Student: The target is a CheY-like receiver protein from Alphaproteobacteria, and the binder is a nanobody. Where do they meet?

Target sequence: MADIFFPDLRVVVIEDEEFTRKIIVRGLRTLGVIKVHEASDGSEGLKVVATVRPNLVLCDIHMEPVDGFQFLDHLRKLPIPAIASTPVVFLTADAEQHTVLAAKKLRVNGYLVKPVSVNQLQKRIESALAS

Starting nanobody: QVQLVESGGGVVQTGDSLMLSCTVSGHIDSRSAIGWFRQTPRKQREFVAAIRWDIDVTIYGNSVKGRFTVSRDNAKNMVYLRMNSLKPEDTAVYFCAVDKRPGYLDIKPEDYDYWGQGTQVTVSS

Co-folded model of the target and the binder:
Amino acid sequence: MADIFFPDLRVVVIEDEEFTRKIIVRGLRTLGVIKVHEASDGSEGLKVVATVRPNLVLCDIHMEPVDGFQFLDHLRKLPIPAIASTPVVFLTADAEQHTVLAAKKLRVNGYLVKPVSVNQLQKRIESALAS
Amino acid sequence: QVQLVESGGGVVQTGDSLMLSCTVSGHIDSRSAIGWFRQTPRKQREFVAAIRWDIDVTIYGNSVKGRFTVSRDNAKNMVYLRMNSLKPEDTAVYFCAVDKRPGYLDIKPEDYDYWGQGTQVTVSS
């Protein structure tokens, strides 16, 4: 579980609020993640994921014009299984059970409650990649 | 303006199945949620099920999970609630409702903006 070498990870952060996105990126860099890519909505996120082929995506749920549920639905339907199965962790304002259950149908790999601490980020990344 | 009309209610016996329909008129954002709620006298509206208009993402209330299925037909502007294995406890007025906020899928009645008039479902012993 704790055998992840963070400098080797390729992480995409999909978050439309710039301040929140910068905090998340800074947290990843504190953990030693070097290869961090950003997107501001689900549509840009899909393009970045297809190009980068990341090990992990951190994705906000509420975004415009393409939200996190649309992003995950489209991702899981892509014809290349390695891309379609990319681990995704949702970013949420609250860990509401019904939101988590809805996301499980789309094979989400976990969630983080904002504001995100470095400790919580580390734990969730380790859990998502162990799946 | 969004208008909602429920249909398909009636009197059935314990163990029966019934399908409710909700016709959605007017414009809604594709990322809106349509929910089903039910109400008995002297009680607050209870969440039953909800579905996103754009994708097949659904949630269910604990009391109906495994027995009820929500579905949609966007071409007909319809949302359906198929109710299987009905119990007397399912007796209620059933409402469909729309949450206009794009990107949400919530269970609280206060988050839903437009409501139908309701259809009565009565399940006899």
């Amino acid at each position: 579980m704790a055998d992840i070498f963070f400098p080797d990870l390729r992480v995409v952060v999909i978050e439309d609020e710039e301040f929140t996105r910068k905090i998340i990126v800074r947290g990843l860099r504190t953990l030693g993640v070097i290869k961090v890519h950003e997107a501001s909505d689900g549509s840009e996120g899909l393009k970045v994921v297809a190009t980068v082929r990341p090990n992990l995506v951190l994705c906000d749920i509420h975004m415009e014009p393409v939200d996190g549920f649309q992003f995950l639905d489209h991702l899981r339907k892509l014809p290349i299984p390695a891309i379609a199965s990319t681990p995704v962790v949702f970013l949420t304002a609250d860990a509401e059970q019904h939101t988590v259950l809805a996301a499980k149908k789309l094979r989400v790999n976990g969630y983080l409650v904002k504001p995100v601490s470095v400790n919580q980020l580390q734990k969730r990344i380790e859990s998502a990649l162990a799946s | 303006q969004v208008q909602l009309v429920e249909s398909g209610g009636g009197v059935v016996q314990t163990g029966d199945s019934l399908m409710l329909s909700c016709t959605v008129s007017g414009h809604i954002d594709s990322r809106s949620a349509i929910g089903w709620f039910r109400q008995t006298p002297r009680k607050q509206r209870e969440f039953v099920a909800a579905i996103r208009w754009d994708i097949d993402v659904t949630i269910y209330g604990n009391s109906v999970k495994g027995r009820f299925t929500v579905s949609r037909d966007n071409a007909k502007n319809m949302v359906y609630l198929r109710m299987n294995s009905l119990k007397p406890e399912d007796t209620a007025v059933y409402f469909c409702a729309v949450d206009k906020r794009p990107g949400y899928l919530d269970i609280k009645p206060e988050d839903y903006d437009y409501w139908g008039q309701g259809t009565q479902v009565t399940v006899s012993s």

Tutor: The site spans a target loop carrying His62, Glu64 and Asp67, and helices carrying Phe69, Gln70, Asp73, His98 and Ala102. Numbering is sequential along each chain, with no antibody scheme. All structures and binding outcomes here are computed predictions, not measurements.

Student: Each trial is compared with the best design so far, the baseline. Does R52Q+I55W give the target a stronger partner than the starting nanobody?

Tutor: No, a far weaker one is predicted. In the binder's CDR2, Arg52 forms a salt bridge with target Asp67, and Ile55 rests against target Phe69 and Asp73. The variant has no reliable placement. Glutamine removes the charge and tryptophan adds bulk, so either could be responsible.

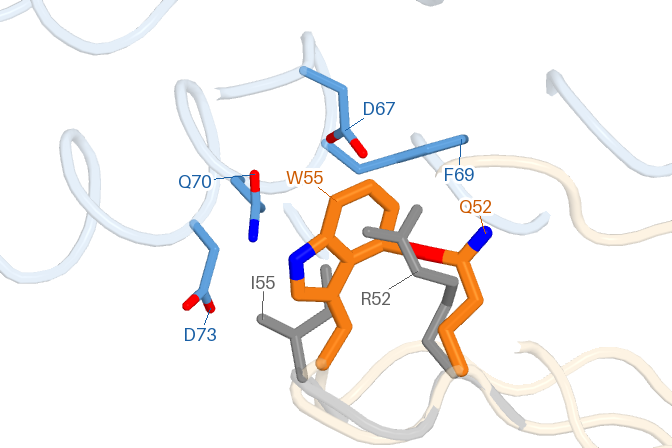
R52Q+I55W on the earlier pose near target Asp67, Phe69 and Asp73, with old side chains gray, new ones orange and target residues blue. Here and below, any dashes link polar atoms that lie close in one sampled model; the discussion ignores those that don't recur across predictions.

Student: Does the R31Y+L105N variant lose or gain affinity?

Tutor: It loses a great deal of predicted affinity. Binder Arg31, in CDR1, pairs with target Glu64 and Asp67, hydrogen-bonds to the Met63 backbone and lies against Gln70. Binder Leu105, in CDR3, only grazes target His98 and Ala102. The new contacts are uncertain. Tyrosine cannot form salt bridges, but its effect is not separated from asparagine's.

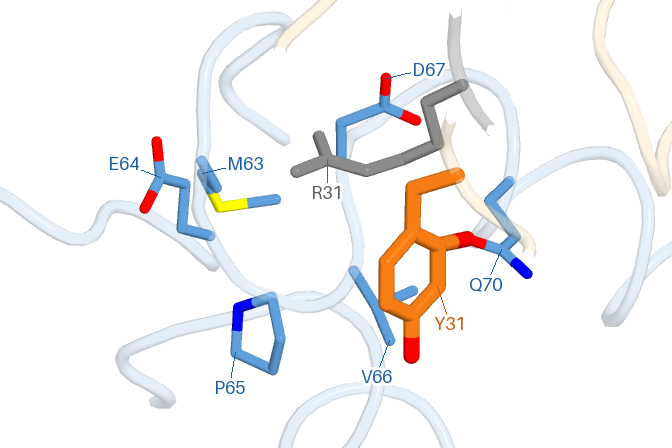
R31Y beside target Met63, Glu64, Asp67 and Gln70.

Student: Would you expect A33S to loosen the binder's hold?

Tutor: No, the modelled hold is about the same, so the baseline stays. Neither alanine nor serine at this CDR1 position touches the target consistently, which may be why the added hydroxyl matters little.

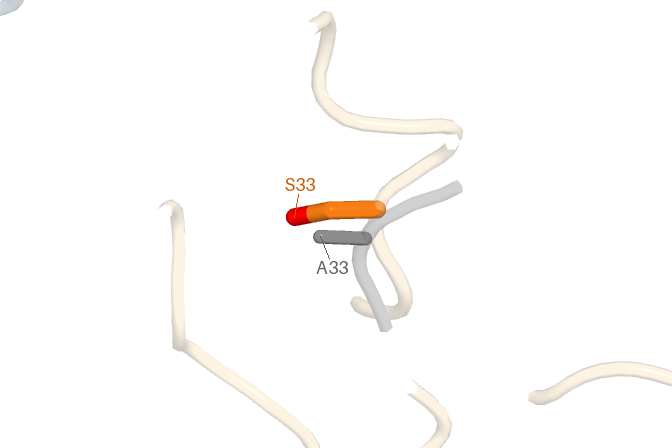
A33S, with no target residue close enough to draw.

Student: Does I59E+G103V raise, lower or preserve binding?

Tutor: It lowers predicted binding sharply. Binder Ile59, in CDR2, sits against target Ala102, while the backbone of binder Gly103, in CDR3, hydrogen-bonds to target His62. The variant finds no convincing pose. Glutamate may put a charge against a nonpolar surface, or valine may restrict the loop.

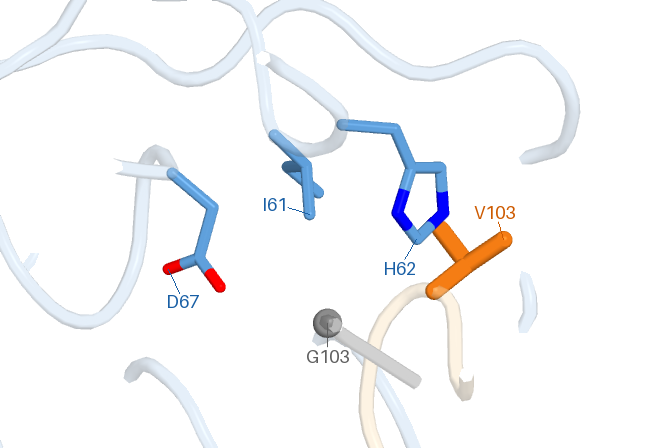
G103V on the earlier pose, near target Ile61, His62 and Asp67.

Student: How does I59P alter recognition of the target?

Tutor: Predicted recognition improves, and this becomes the baseline. Binder position 59 moves from target Ala102 to Lys105 and Leu106 as the pose shifts. Binder Asp56 gains a salt bridge with target Lys77, and binder Val57 a backbone hydrogen bond to target Asp73. Binder Ile55 replaces Arg31 against target Gln70. Proline's constrained backbone may help CDR2 settle this way.

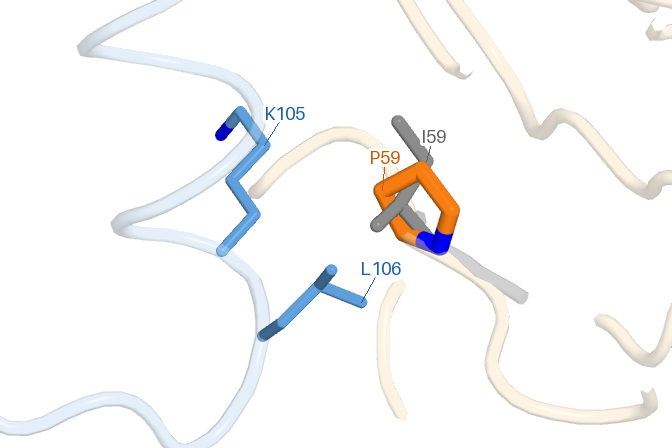
I59P near target Lys105 and Leu106, with the old binder laid onto the new pose.

Student: What happens to binding with R31D?

Tutor: Computed binding decreases steeply. Binder Arg31 pairs with target Glu64 and Asp67 in the baseline, whereas the variant cannot be placed with confidence. The likely reason is that aspartate brings a negative charge to an already acidic loop.

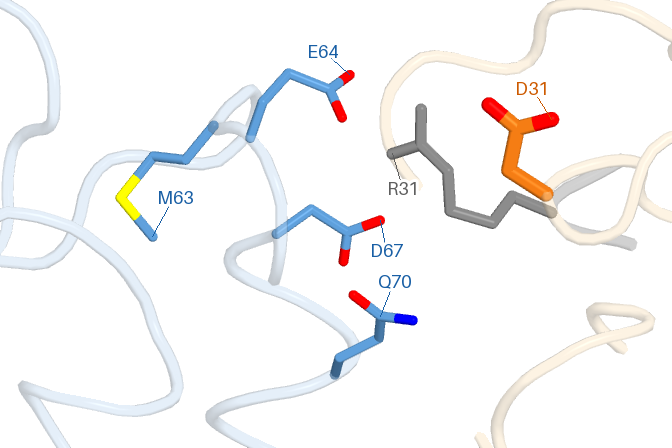
R31D on the earlier pose, near target Glu64, Asp67 and Gln70.

Student: Does D99G+I107K give the target a stronger partner?

Tutor: Yes, a stronger one is predicted, and both CDR3 substitutions join the baseline. Binder Ile107 lies against target Leu101, Ala102 and Lys105, while Lys107 meets target His98 in a shifted pose. Binder position 99 has no lasting contact either way.

Binder Arg52 and Val57 now reach target Phe69, and binder Arg31 regains target Gln70 as binder Ile55 leaves it. The salt bridges from binder Arg31 to target Asp67 and binder Asp56 to target Lys77 disappear. Lysine's long chain may suit the histidine ring, or glycine may free the loop, so neither gets sole credit.

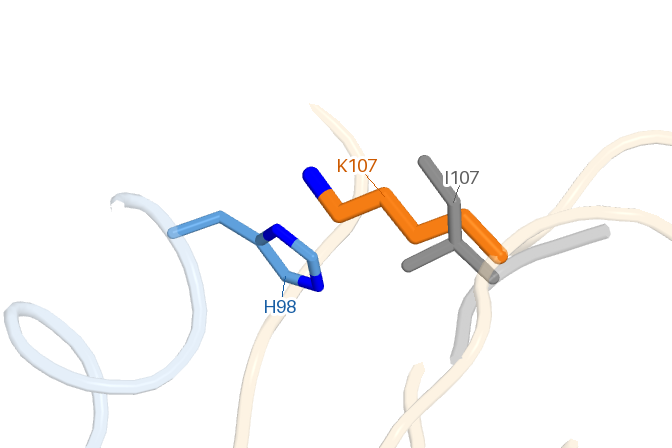
I107K near target His98, with the old binder laid onto the new pose.

Student: Does D54L+Y104F lose or gain affinity against that baseline?

Tutor: It is expected to lose heavily. Binder Asp54, in CDR2, hydrogen-bonds to target Gln70, and binder Tyr104, in CDR3, leans on target His62 and Glu96. No dependable pose emerges for the variant. Leucine's side chain cannot make that hydrogen bond and phenylalanine lacks the hydroxyl, so either lost polar group could matter.

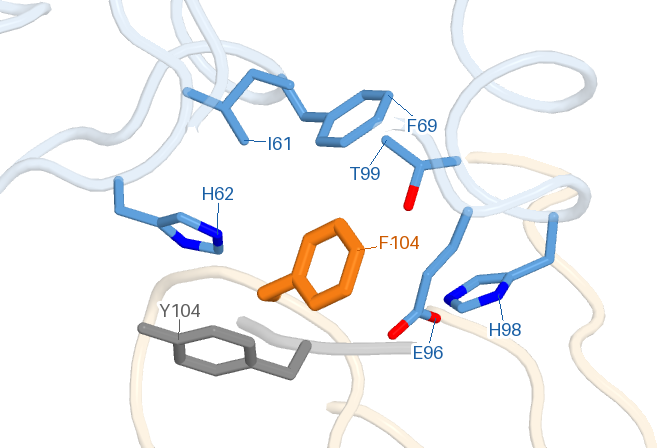
Y104F among target His62, Phe69, Glu96 and His98.

Student: Would P59S loosen the hold?

Tutor: Yes, the modelled hold loosens. Binder Pro59 now rests on target Ala102, but serine makes no consistent contact. Binder Thr58 also loses its backbone-to-backbone hydrogen bond with target Ala102, and binder Val57 leaves target Ala103. A small, more flexible polar residue probably seats this stretch less well against the helix.

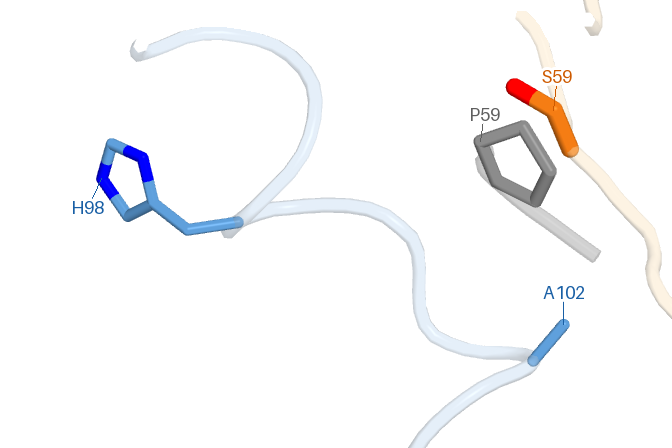
P59S beside target His98 and Ala102.

Student: Does R31N+R52K raise, lower or preserve binding?

Tutor: It greatly lowers predicted binding. Binder Arg31 pairs with target Glu64 and touches Gln70, while binder Arg52 pairs with target Asp67 and touches Phe69. The variant's placement is unresolved. Asparagine drops the charge, and lysine keeps it without arginine's flat, hydrogen-bonding tip. Whether lysine alone would serve remains open.

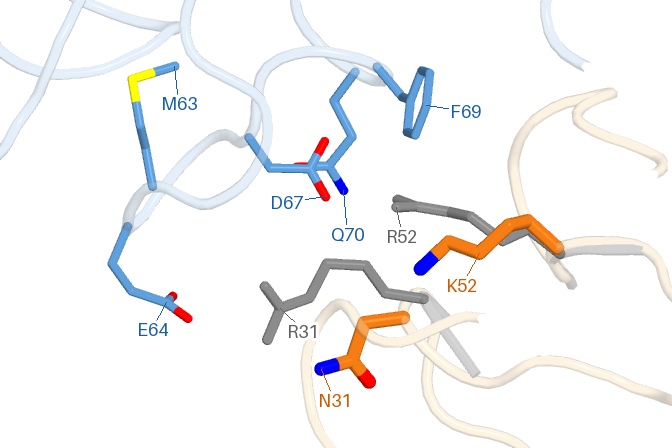
R31N+R52K on the earlier pose, near target Glu64, Asp67, Phe69 and Gln70.

Student: How does A33S+P59Y alter recognition?

Tutor: Recognition improves in the prediction, and both substitutions carry forward. Binder Tyr59 lies against target His98, where proline meets Ala102, and binder Ser33 still has no regular contact. Binder Leu105 gains packing with target Phe69 and His98. Binder Val57 trades target Phe69 and Ala102 for Leu106, and binder Arg52 also leaves Phe69. Since A33S alone changes little, tyrosine is the likelier contributor, though that comparison comes from an earlier baseline.

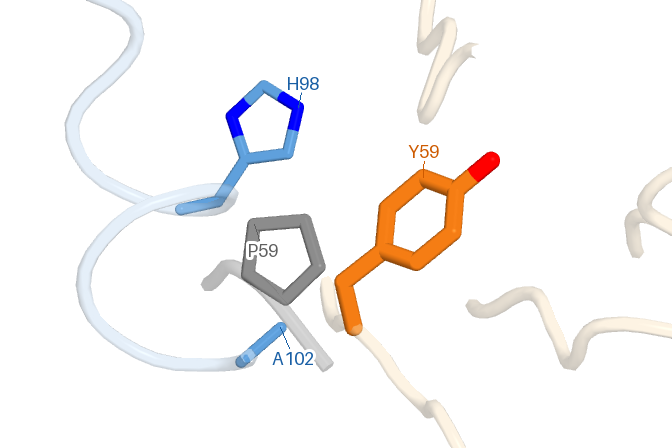
P59Y beside target His98 and Ala102.

Student: Suppose Y59I is introduced. What happens to binding?

Tutor: Predicted binding decreases greatly. Isoleucine still touches target His98, as tyrosine does, but binder Leu105 loses its packing with target Phe69, His98 and Thr99. This suggests that the aromatic ring helps support the CDR3 contacts as well as making its own.

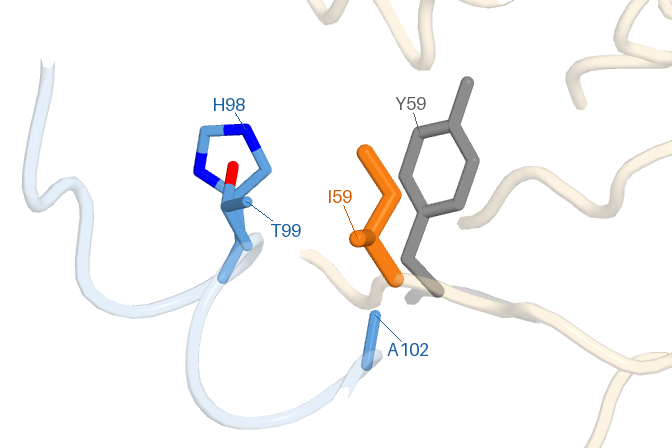
Y59I beside target His98, Thr99 and Ala102.

Student: Does Y104H+L105H make a stronger partner than the baseline?

Tutor: No, a much weaker one is predicted. Binder Tyr104 rests on target His62. Binder Leu105 nestles against target Phe69, His98 and Thr99, with a backbone hydrogen bond to His98. The variant has no trustworthy pose. Polar histidine may fill the leucine's place poorly, but the smaller ring at 104 could also contribute.

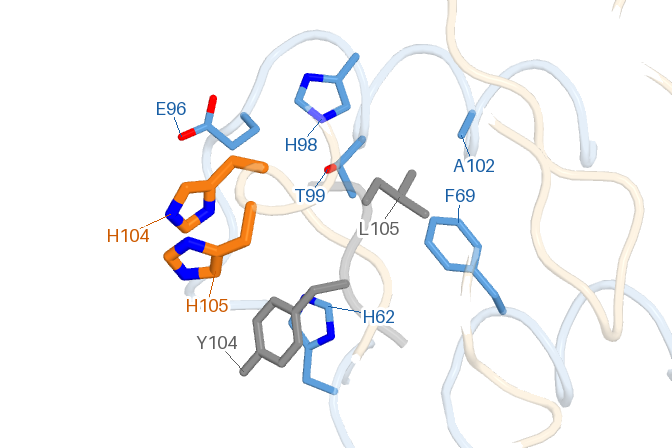
Y104H+L105H on the earlier pose, near target His62, Phe69, His98 and Thr99.

Student: Does the G103K variant lose or gain affinity?

Tutor: It loses much of its computed affinity. Binder Gly103 only brushes target His62 and Asp67, and the lysine variant has no clear placement, so contacts alone do not explain the drop. There may be no room for a side chain, or the loop may need glycine's backbone freedom.

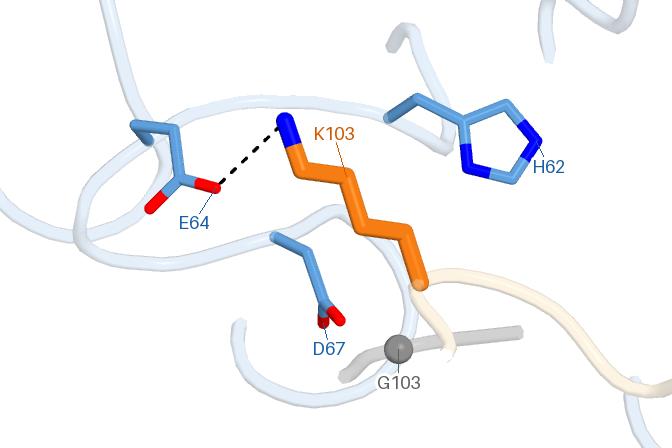
G103K near target His62, Glu64 and Asp67.

Student: Would you expect I55V+Y104H to loosen the hold?

Tutor: Yes, the predicted hold loosens greatly. At binder position 55, the shorter valine keeps target Asp73 but loses Phe69, which binder Val57 picks up. Binder His104 still meets target His62, as tyrosine does. These modest changes do not fully explain so large a loss, and either substitution may contribute.

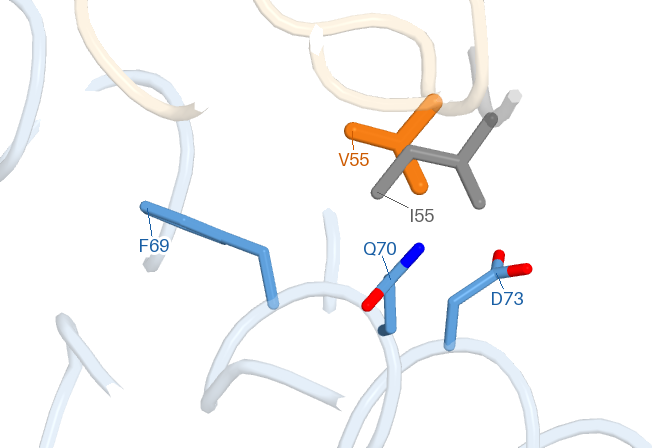
I55V beside target Phe69, Gln70 and Asp73.

Student: Which design is best overall?

Tutor: The one carrying A33S+I59Y+D99G+I107K. Its predicted binding is far better than the starting nanobody's, with moderate confidence in the modelled interface.

Final sequence: QVQLVESGGGVVQTGDSLMLSCTVSGHIDSRSSIGWFRQTPRKQREFVAAIRWDIDVTYYGNSVKGRFTVSRDNAKNMVYLRMNSLKPEDTAVYFCAVGKRPGYLDKKPEDYDYWGQGTQVTVSS

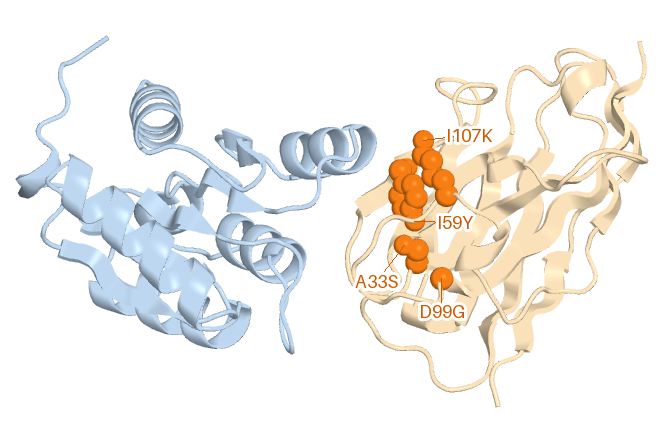
The final complex, with the target pale blue, the binder pale orange and side chains that differ from the start as orange spheres.

Student: What does this target want from a binder?

Tutor: The predictions favor positive charge facing the acidic loop, with binder Arg31 at target Glu64 and binder Arg52 at target Asp67. Around target His98 they favor an aromatic Tyr59, a nonpolar Leu105 and a long Lys107 on the binder. The best design also keeps polar Asp54 for target Gln70, branched Ile55 for target Phe69 and Asp73, and the Tyr104 ring for target His62. Support is most direct at binder positions 31, 59 and 103, since the other interface positions change only in pairs.

The predictions disfavor an acid at binder position 31, serine or isoleucine at 59, and a bulky replacement for Gly103, even a positive one near the acidic loop.